Side-chain swaps in a minibinder for 6-carboxy-5,6,7,8-tetrahydropterin synthase

The target is bacterial 6-carboxy-5,6,7,8-tetrahydropterin synthase: MFRITKEFHFSASHRLTTLPADHQCGRLHGHNYVVEVELSAATLNSHGFVRDYHELAPLKSYIDESFDHRHLNEVLGHDQVTAECLAKHFYDWCKDRLPETSAVRVSETPKTWAEYRP

The starting binder is: GVREFLRQLIALIERGASEAELEALYYRYISGLNPRDARHASNAFTNVAFARQDGESNAETAEVARRFLNQ

Computed backbone of the complex, before any changes:
């Protein structure tokens, strides 16, 4: 099994509205997100790739146009805006367009990662 | 429009309004803005969120928002 990864970055705000507004976790937060997409294949193409990295450009455009410097609660239309929820959101988006998609990982801080792998 | 959103955002920040009040203002305007103005508003709101998270004073946070008004 061959695997490749690529990282994408954006900054956004979110608020976990299920907590009281004065609760530390219920406050409006800004994060610098990292999204890591993993593609996997059992065989390589004629050029020796799982997939050409340039074919991930639509994901960069999606992130830059819809997520970067946005309020995630507004972007997603709901309040499930944890790193875990984002990982699944980006996995589903990628899987529909890139069949080799095997996992997505999202980081809100340099030390923490959430992964969605079906 | 987006300039009125920014003026009201600055005023709320200077008065020490809650984060829920800032978010409510954002929601009130964002759906009625054209794409360019919505992007400008969301940029300002995100930068305000970072400033408050970083512990900046209300005056400093309002100045962050004011930079977007002057663009």
């Amino acid at each position: 099994m061959f695997r490749i990864t690529k990282e994408f970055h954006f900054s956004a705000s979110h608020r976990l509205t299920t907590l009281p507004a004065d609760h530390q976790c219920g406050r409006l937060h800004g994060h610098n997100y990292v999204v890591e997409v993993e593609l996997s294949a059992a065989t390589l193409n004629s050029h020796g790739f799982v997939r050409d990295y340039h074919e991930l450009a639509p994901l960069k455009s999606y992130i830059d146009e819809s997520f970067d410097h946005r309020h995630l609660n507004e972007v997603l239309g709901h309040d499930q805006v944890t790193a875990e929820c984002l990982a699944k959101h980006f996995y589903d988006w990628c899987k529909d367009r890139l069949p080799e998609t095997s996992a997505v990982r999202v980081s809100e801080t340099p030390k923490t990662w959430a992964e969605y792998r079906p | 429009g987006v300039r009125e959103f920014l003026r009201q955002l600055i005023a709320l920040i200077e008065r020490g309004a809650s984060e829920a009040e800032l978010e409510a203002l954002y929601y009130r305007y964002i759906s009625g803005l054209n794409p360019r103005d919505a992007r400008h508003a969301s940029n300002a709101f995100t930068n305000v969120a970072f400033a408050r998270q970083d512990g900046e004073s209300n005056a400093e946070t309002a100045e962050v928002a004011r930079r977007f008004l002057n663009q």

All structures and outcomes here are computed predictions, and none has been tested experimentally.

What do the swaps Y26K and Y27H do, given that both binder tyrosines touch the target's Glu74 and Tyr26 also meets its His71? The variant ranks lower than the start. It has no reliable placement on the target, so lost ring packing is only a possible cause.

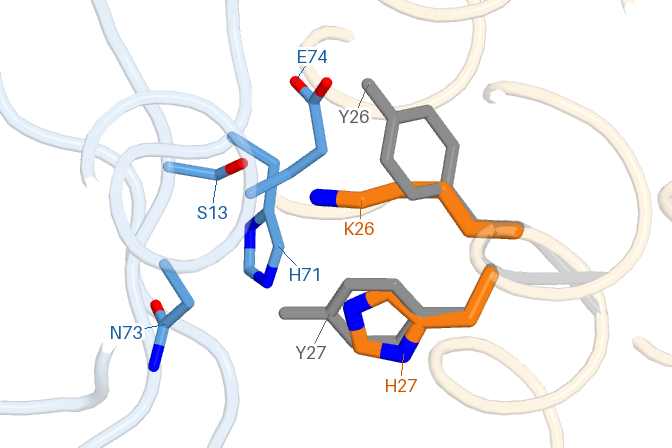
Y26K and Y27H overlaid on the earlier pose near target His71 and Glu74, with old side chains gray, new ones orange and target residues blue. Each close-up shows one of several predicted models, with close polar atoms joined by dashes; only those that persist from model to model count as bonds in the text.

How do E23Y and F45I fare? Binder Glu23 forms a salt bridge with target Arg15 and a hydrogen bond to target His71, while Phe45 rests on target Leu28 and His71. The pair brings a predicted loss. Its pose is uncertain, and removing either the charge or the phenyl ring could be responsible.

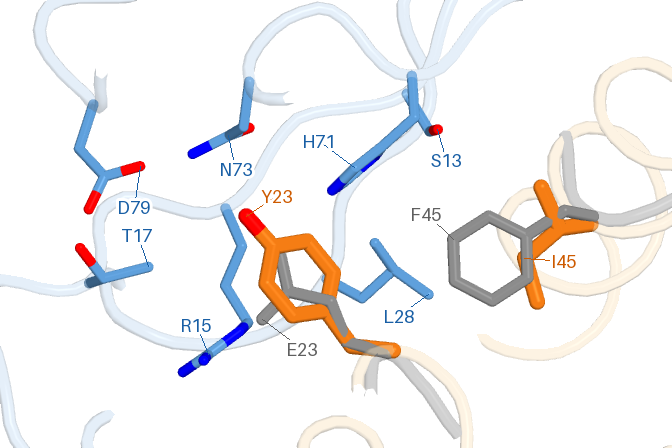
E23Y and F45I overlaid on the earlier pose near target Arg15, Leu28 and His71.

What about T46V, where the binder's threonine touches target Ala12 and His69 and hydrogen-bonds to the latter's backbone? This is a large predicted gain, and the variant becomes the current lead. Valine gives up the hydrogen bond but keeps both neighbors and adds target Arg70. A methyl group probably suits this spot better than a hydroxyl, which is costly to strip of water.

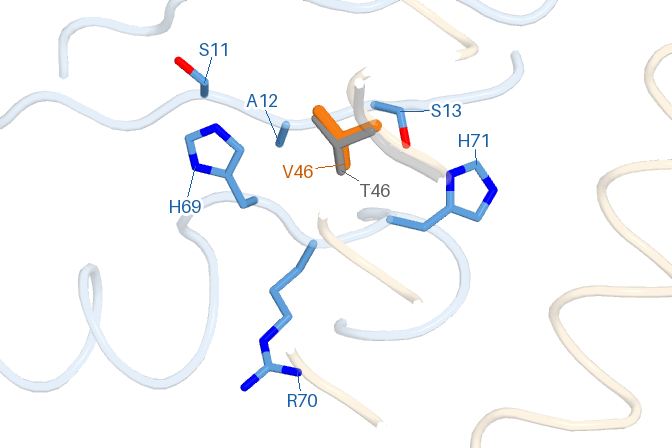
T46V beside target Ala12, His69 and Arg70.

What happens when E23Q removes the binder charge paired with target Arg15? The variant ranks far below the current lead. Gln23 touches Arg15 and still hydrogen-bonds to target His71, but the salt bridge is gone. Because the shape hardly changes, the negative charge is probably what matters.

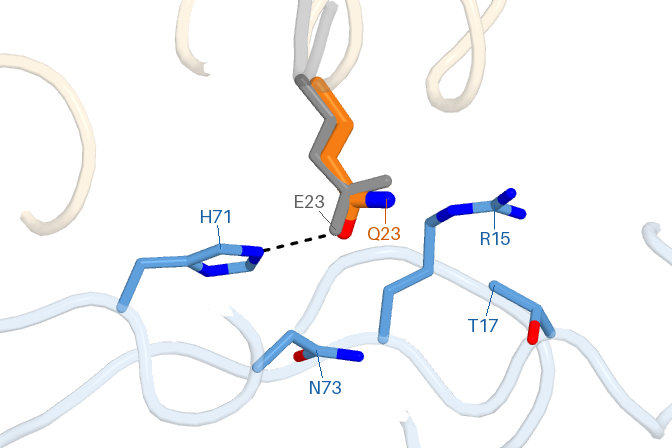
E23Q beside target Arg15 and His71.

How does the binder respond to E23A and Y26E, which replace the partner of target Arg15 and a tyrosine that touches target His71 and now hydrogen-bonds to target Glu74? The swaps are predicted to destabilize the complex greatly. No dependable pose emerges, but alanine cannot form the salt bridge, and Glu26 might repel Glu74.

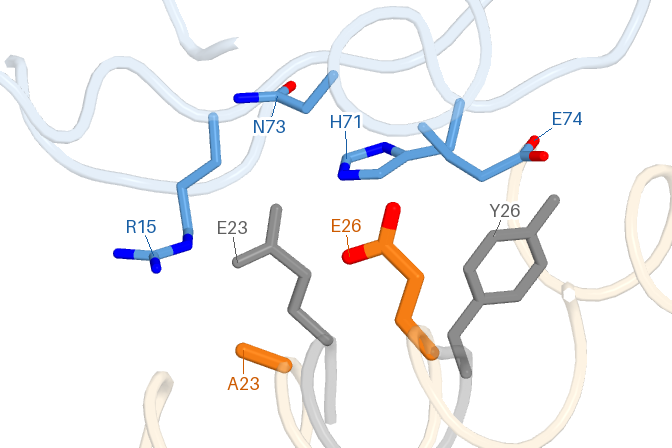
E23A and Y26E overlaid on the earlier pose near target Arg15, His71 and Glu74.

What follows from H40R and F45L? The binder's His40 has no lasting target contact, whereas its Phe45 lies against target Leu28 and His71. Together the swaps are predicted to be deleterious. Arg40 finds no steady partner either, and Leu45 keeps the same neighbors. Leucine may fill the space less well, though the contacts do not explain the loss.

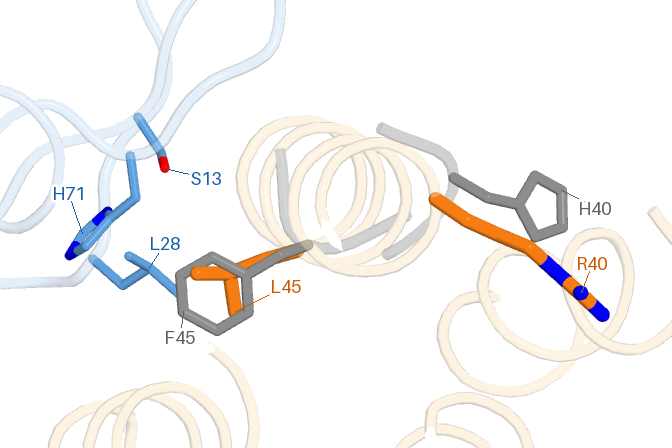
H40R and F45L with target Ser13, Leu28 and His71.

What if F45W enlarges that ring beside target Leu28 and His71, while Q53L replaces a glutamine hydrogen-bonded to the backbone of target Gly30? A large predicted loss follows, and the binder cannot be placed with confidence. Tryptophan may be too bulky, and a leucine side chain cannot supply the hydrogen bond.

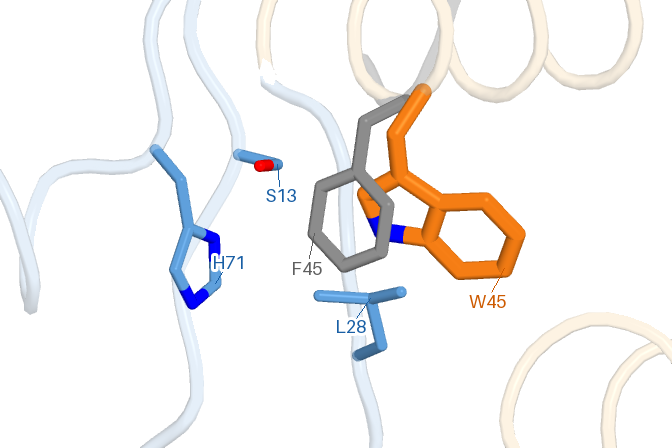
F45W beside target Ser13, Leu28 and His71.

What does N43Y change, where the binder's asparagine leans on target His69? It is predicted to be neutral, and the current lead stays. Tyr43 meets the same histidine without gaining another partner, suggesting room for a ring but little use for one.

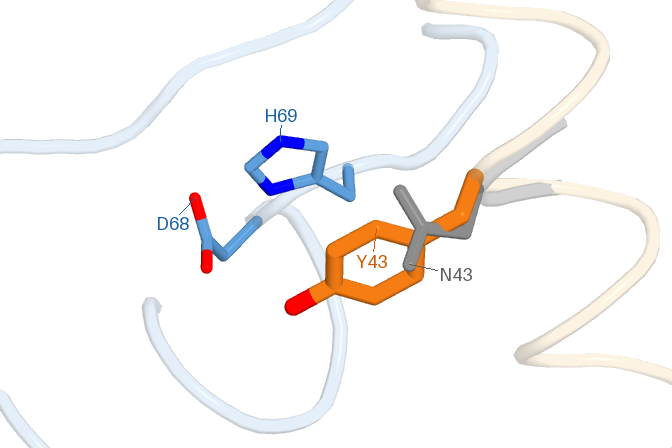
N43Y beside target Asp68 and His69.

Where do E19Q and R39M leave the design? Binder Glu19 forms a salt bridge with target Arg27 and hydrogen-bonds to the backbone of target Leu28, while Arg39 bonds to the target backbone at Asp64 and Asp68. The variant ranks much lower and has no trustworthy pose. Losing either set of polar interactions could account for this.

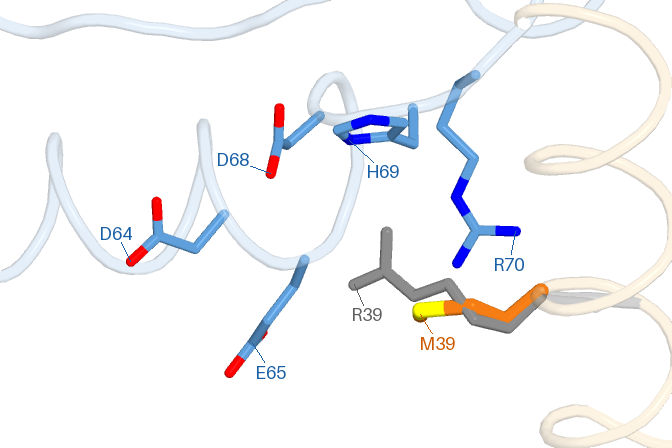
R39M overlaid on the earlier pose near target Asp64, Asp68 and Arg70.

What comes of V46T with N47Q? Binder Val46 sits against target Ala12, His69 and Arg70, and Asn47 only grazes that histidine. The pair is predicted to be strongly deleterious. Thr46 regains its backbone hydrogen bond but loses Arg70, Gln47 stays marginal, and binder Gln53 stops packing against target Gly30. The return to threonine is the likely cause, since the opposite swap alone gives a large predicted gain.

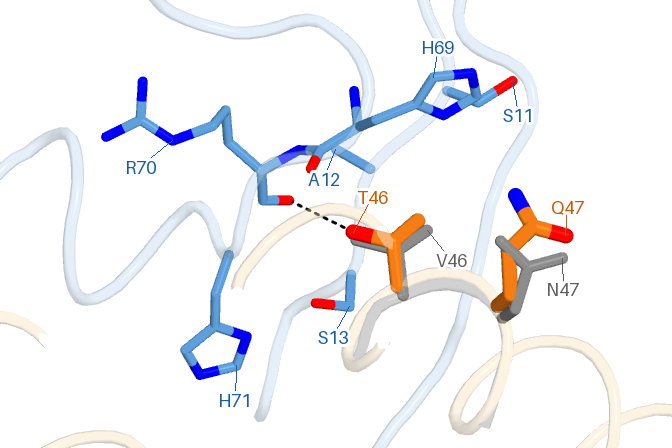
V46T and N47Q with target Ala12, His69 and Arg70.

How do R39P and F50R play out, when binder Arg39 bonds to the target backbone at Asp64 and Asp68, and Phe50 covers target Ser11, Gly30, His31 and Asn32? The predicted loss is large, with the pose left unresolved. Proline removes those hydrogen bonds and may disturb the binder's third helix, while arginine may be a poor substitute for a flat nonpolar ring.

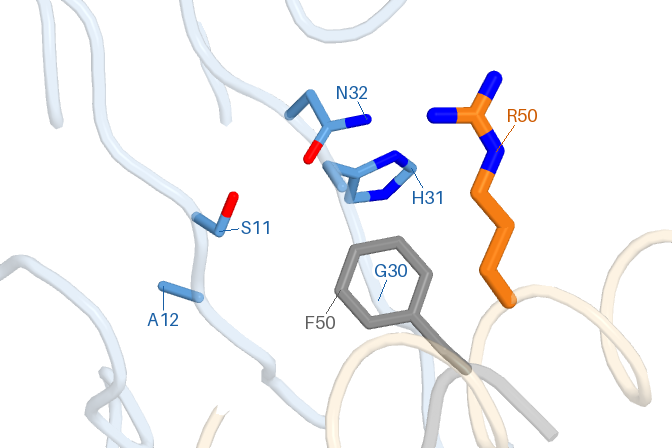
F50R beside target Ser11, Gly30, His31 and Asn32.

What does V46M do to the binder position facing target Ala12, His69 and Arg70? The variant ranks about level with the current lead and is not kept. Met46 trades Arg70 for target Ser11 and Ser13. Meanwhile, binder Phe50 loses target Ser11 and Asn32, and Arg39 loses its bond to target Asp64. The longer side chain's new contacts may be offset by those lost elsewhere.

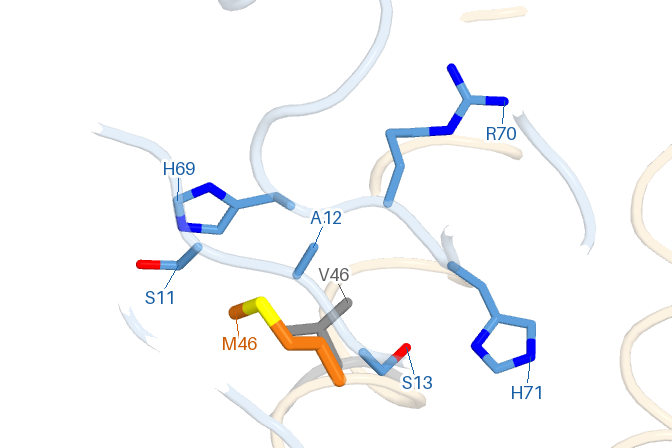
V46M beside target Ser11, Ala12, Ser13 and His69.

What is the effect of R39N alone, given that the binder's arginine bonds to the target backbone at Asp64 and Asp68 but lies near the like charge of target Arg70? It is predicted to destabilize the complex severely. Asn39 merely brushes Arg70 and makes neither bond. Arginine's reach to the backbone apparently outweighs any repulsion.

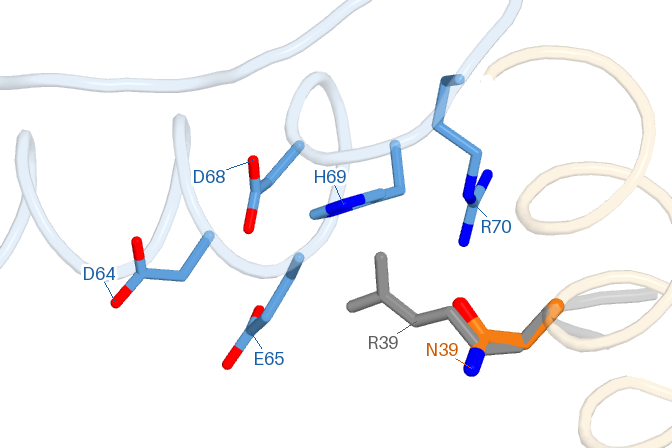
R39N beside target Asp64, Asp68 and Arg70.

How does V46T fare alongside Q53E? The binder's valine touches target Ala12, His69 and Arg70, and its glutamine bonds to the backbone of target Gly30. This round gives a large predicted loss. Thr46 again exchanges Arg70 for a bond to the His69 backbone, Glu53 leaves Gly30 for target His29, and binder Asn43 loses His69. Threonine could explain the result by itself, so the cost of Glu53 is unclear.

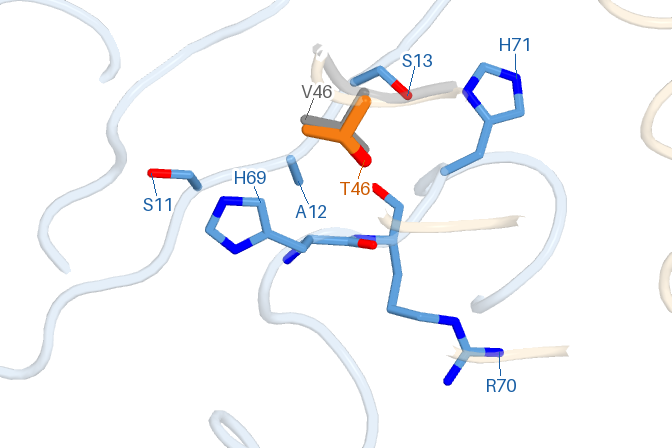
V46T beside target Ala12, His69 and Arg70.

What if N43L and F45L put leucines at the binder positions touching target His69 and target Leu28 and His71, respectively? The design ranks far lower, with no well-defined pose. Both variants carrying Leu45 show predicted losses, hinting that the phenyl ring matters, although neither tests that swap alone.

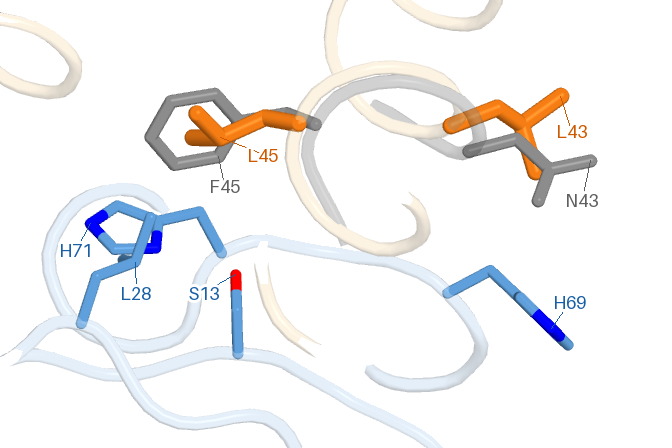
N43L and F45L with target Leu28, His69 and His71.

What results from E19D and N43K, where binder Glu19 engages target Arg27 and Leu28, and Asn43 touches target His69? The pair is predicted to be beneficial, and both swaps enter the current lead. Asp19 preserves the salt bridge and backbone hydrogen bond, Lys43 stays on His69, and binder Arg39 loses its bond to target Asp64. These contacts do not explain the gain, and neither swap can take sole credit.

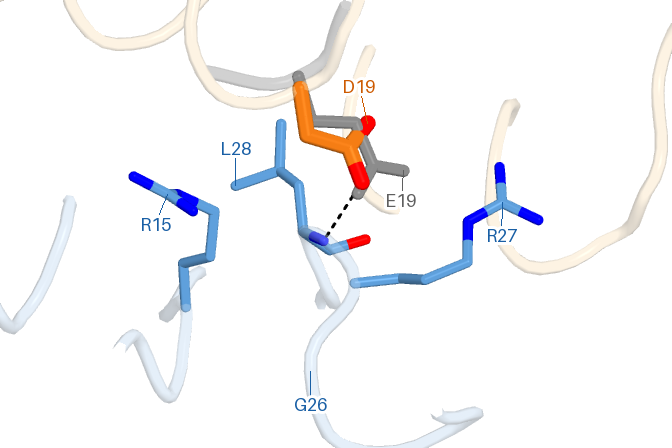
E19D beside target Arg27 and Leu28.

How do Y26F and Y27M compare with the tyrosines? Binder Tyr26 lies on target His71 and Glu74, while Tyr27 touches that glutamate and bonds to its backbone. The swaps are predicted to stabilize the complex and are carried forward. Phe26 keeps both neighbors, and Met27 meets target Asn73 and Glu74 without the hydrogen bond. Elsewhere, binder Glu23 adds packing against target Arg15, Arg39 regains target Asp64 and touches target Arg70, and binder Ser42 loses its bond to target His69. The less polar pair may let the interface settle more snugly.

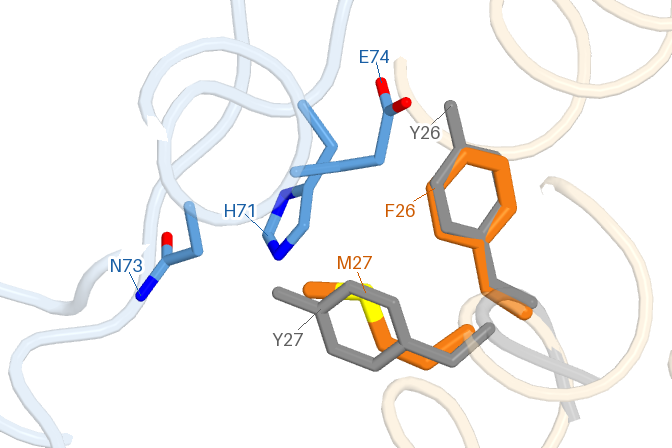
Y26F and Y27M with target His71, Asn73 and Glu74.

What happens with V46R and F50H, which alter the binder's contacts with target Ala12, His69 and Arg70 and with the target patch around Gly30 and His31? They are predicted to be highly deleterious, and the binder's placement is uncertain. Arg46 might crowd the site or repel Arg70, and His50 offers a more polar ring than phenylalanine.

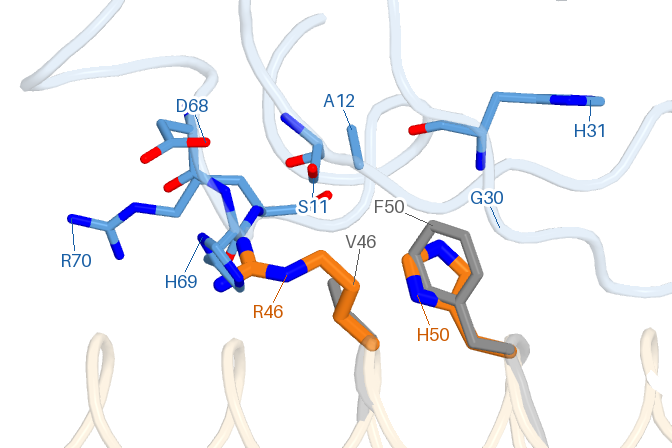
V46R and F50H overlaid on the earlier pose near target Ala12, Gly30, His31, His69 and Arg70.

What do F26R and R39K bring? Binder Phe26 rests on target His71 and Glu74, and Arg39 now bonds to the target backbone at Asp64 and Glu65. The outcome is a large predicted loss. Arg26 keeps His71 and forms a salt bridge with Glu74, but binder Met27 loses target Asn73 and Glu74, and Lys39 scarcely reaches target Asp64 and Arg70. The new salt bridge seems unable to repay the lost packing and hydrogen bonds.

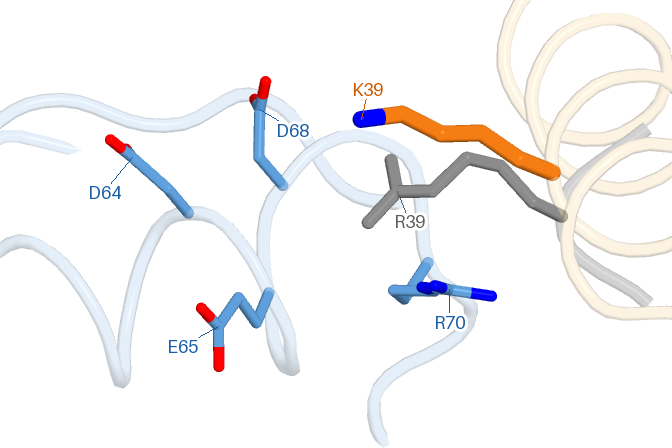
R39K beside target Asp64, Glu65 and Arg70.

The best design overall carries E19D, Y26F, Y27M, N43K and T46V, ranks far higher than the start and has a confidently predicted interface: GVREFLRQLIALIERGASDAELEALFMRYISGLNPRDARHASKAFVNVAFARQDGESNAETAEVARRFLNQ

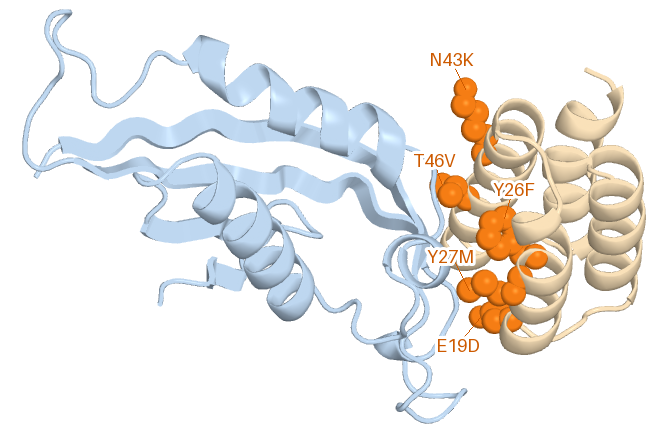
The whole final complex, with the target pale blue, the binder pale orange and side chains that differ from the start as orange spheres.

The predictions favor a binder that combines nonpolar packing with well-placed polar anchors, and single swaps give the clearest guidance. Binder position 46 wants a nonpolar side chain against target Ala12 and His69, with valine and methionine about equal and threonine far behind. Position 23 wants a negative charge facing target Arg15, and position 39 wants arginine's long reach to the target backbone near Asp64.

Paired swaps give less certain support for the rest. On the binder's second helix, the predictions favor an acid at 19 facing target Arg27, and Phe26 with Met27 over target His71, Asn73 and Glu74. On the third, they favor keeping Phe45 against target Leu28 and His71, Phe50 across target Ser11 and Gly30 to Asn32, and Gln53 bonded to the backbone of target Gly30. Binder position 43 appears more tolerant, accepting asparagine, tyrosine or, alongside Asp19, lysine. The changes to avoid are neutralizing Glu23, shortening Arg39 and returning to Thr46, and probably also replacing Phe45 or putting charges at the packing positions 26, 46 and 50.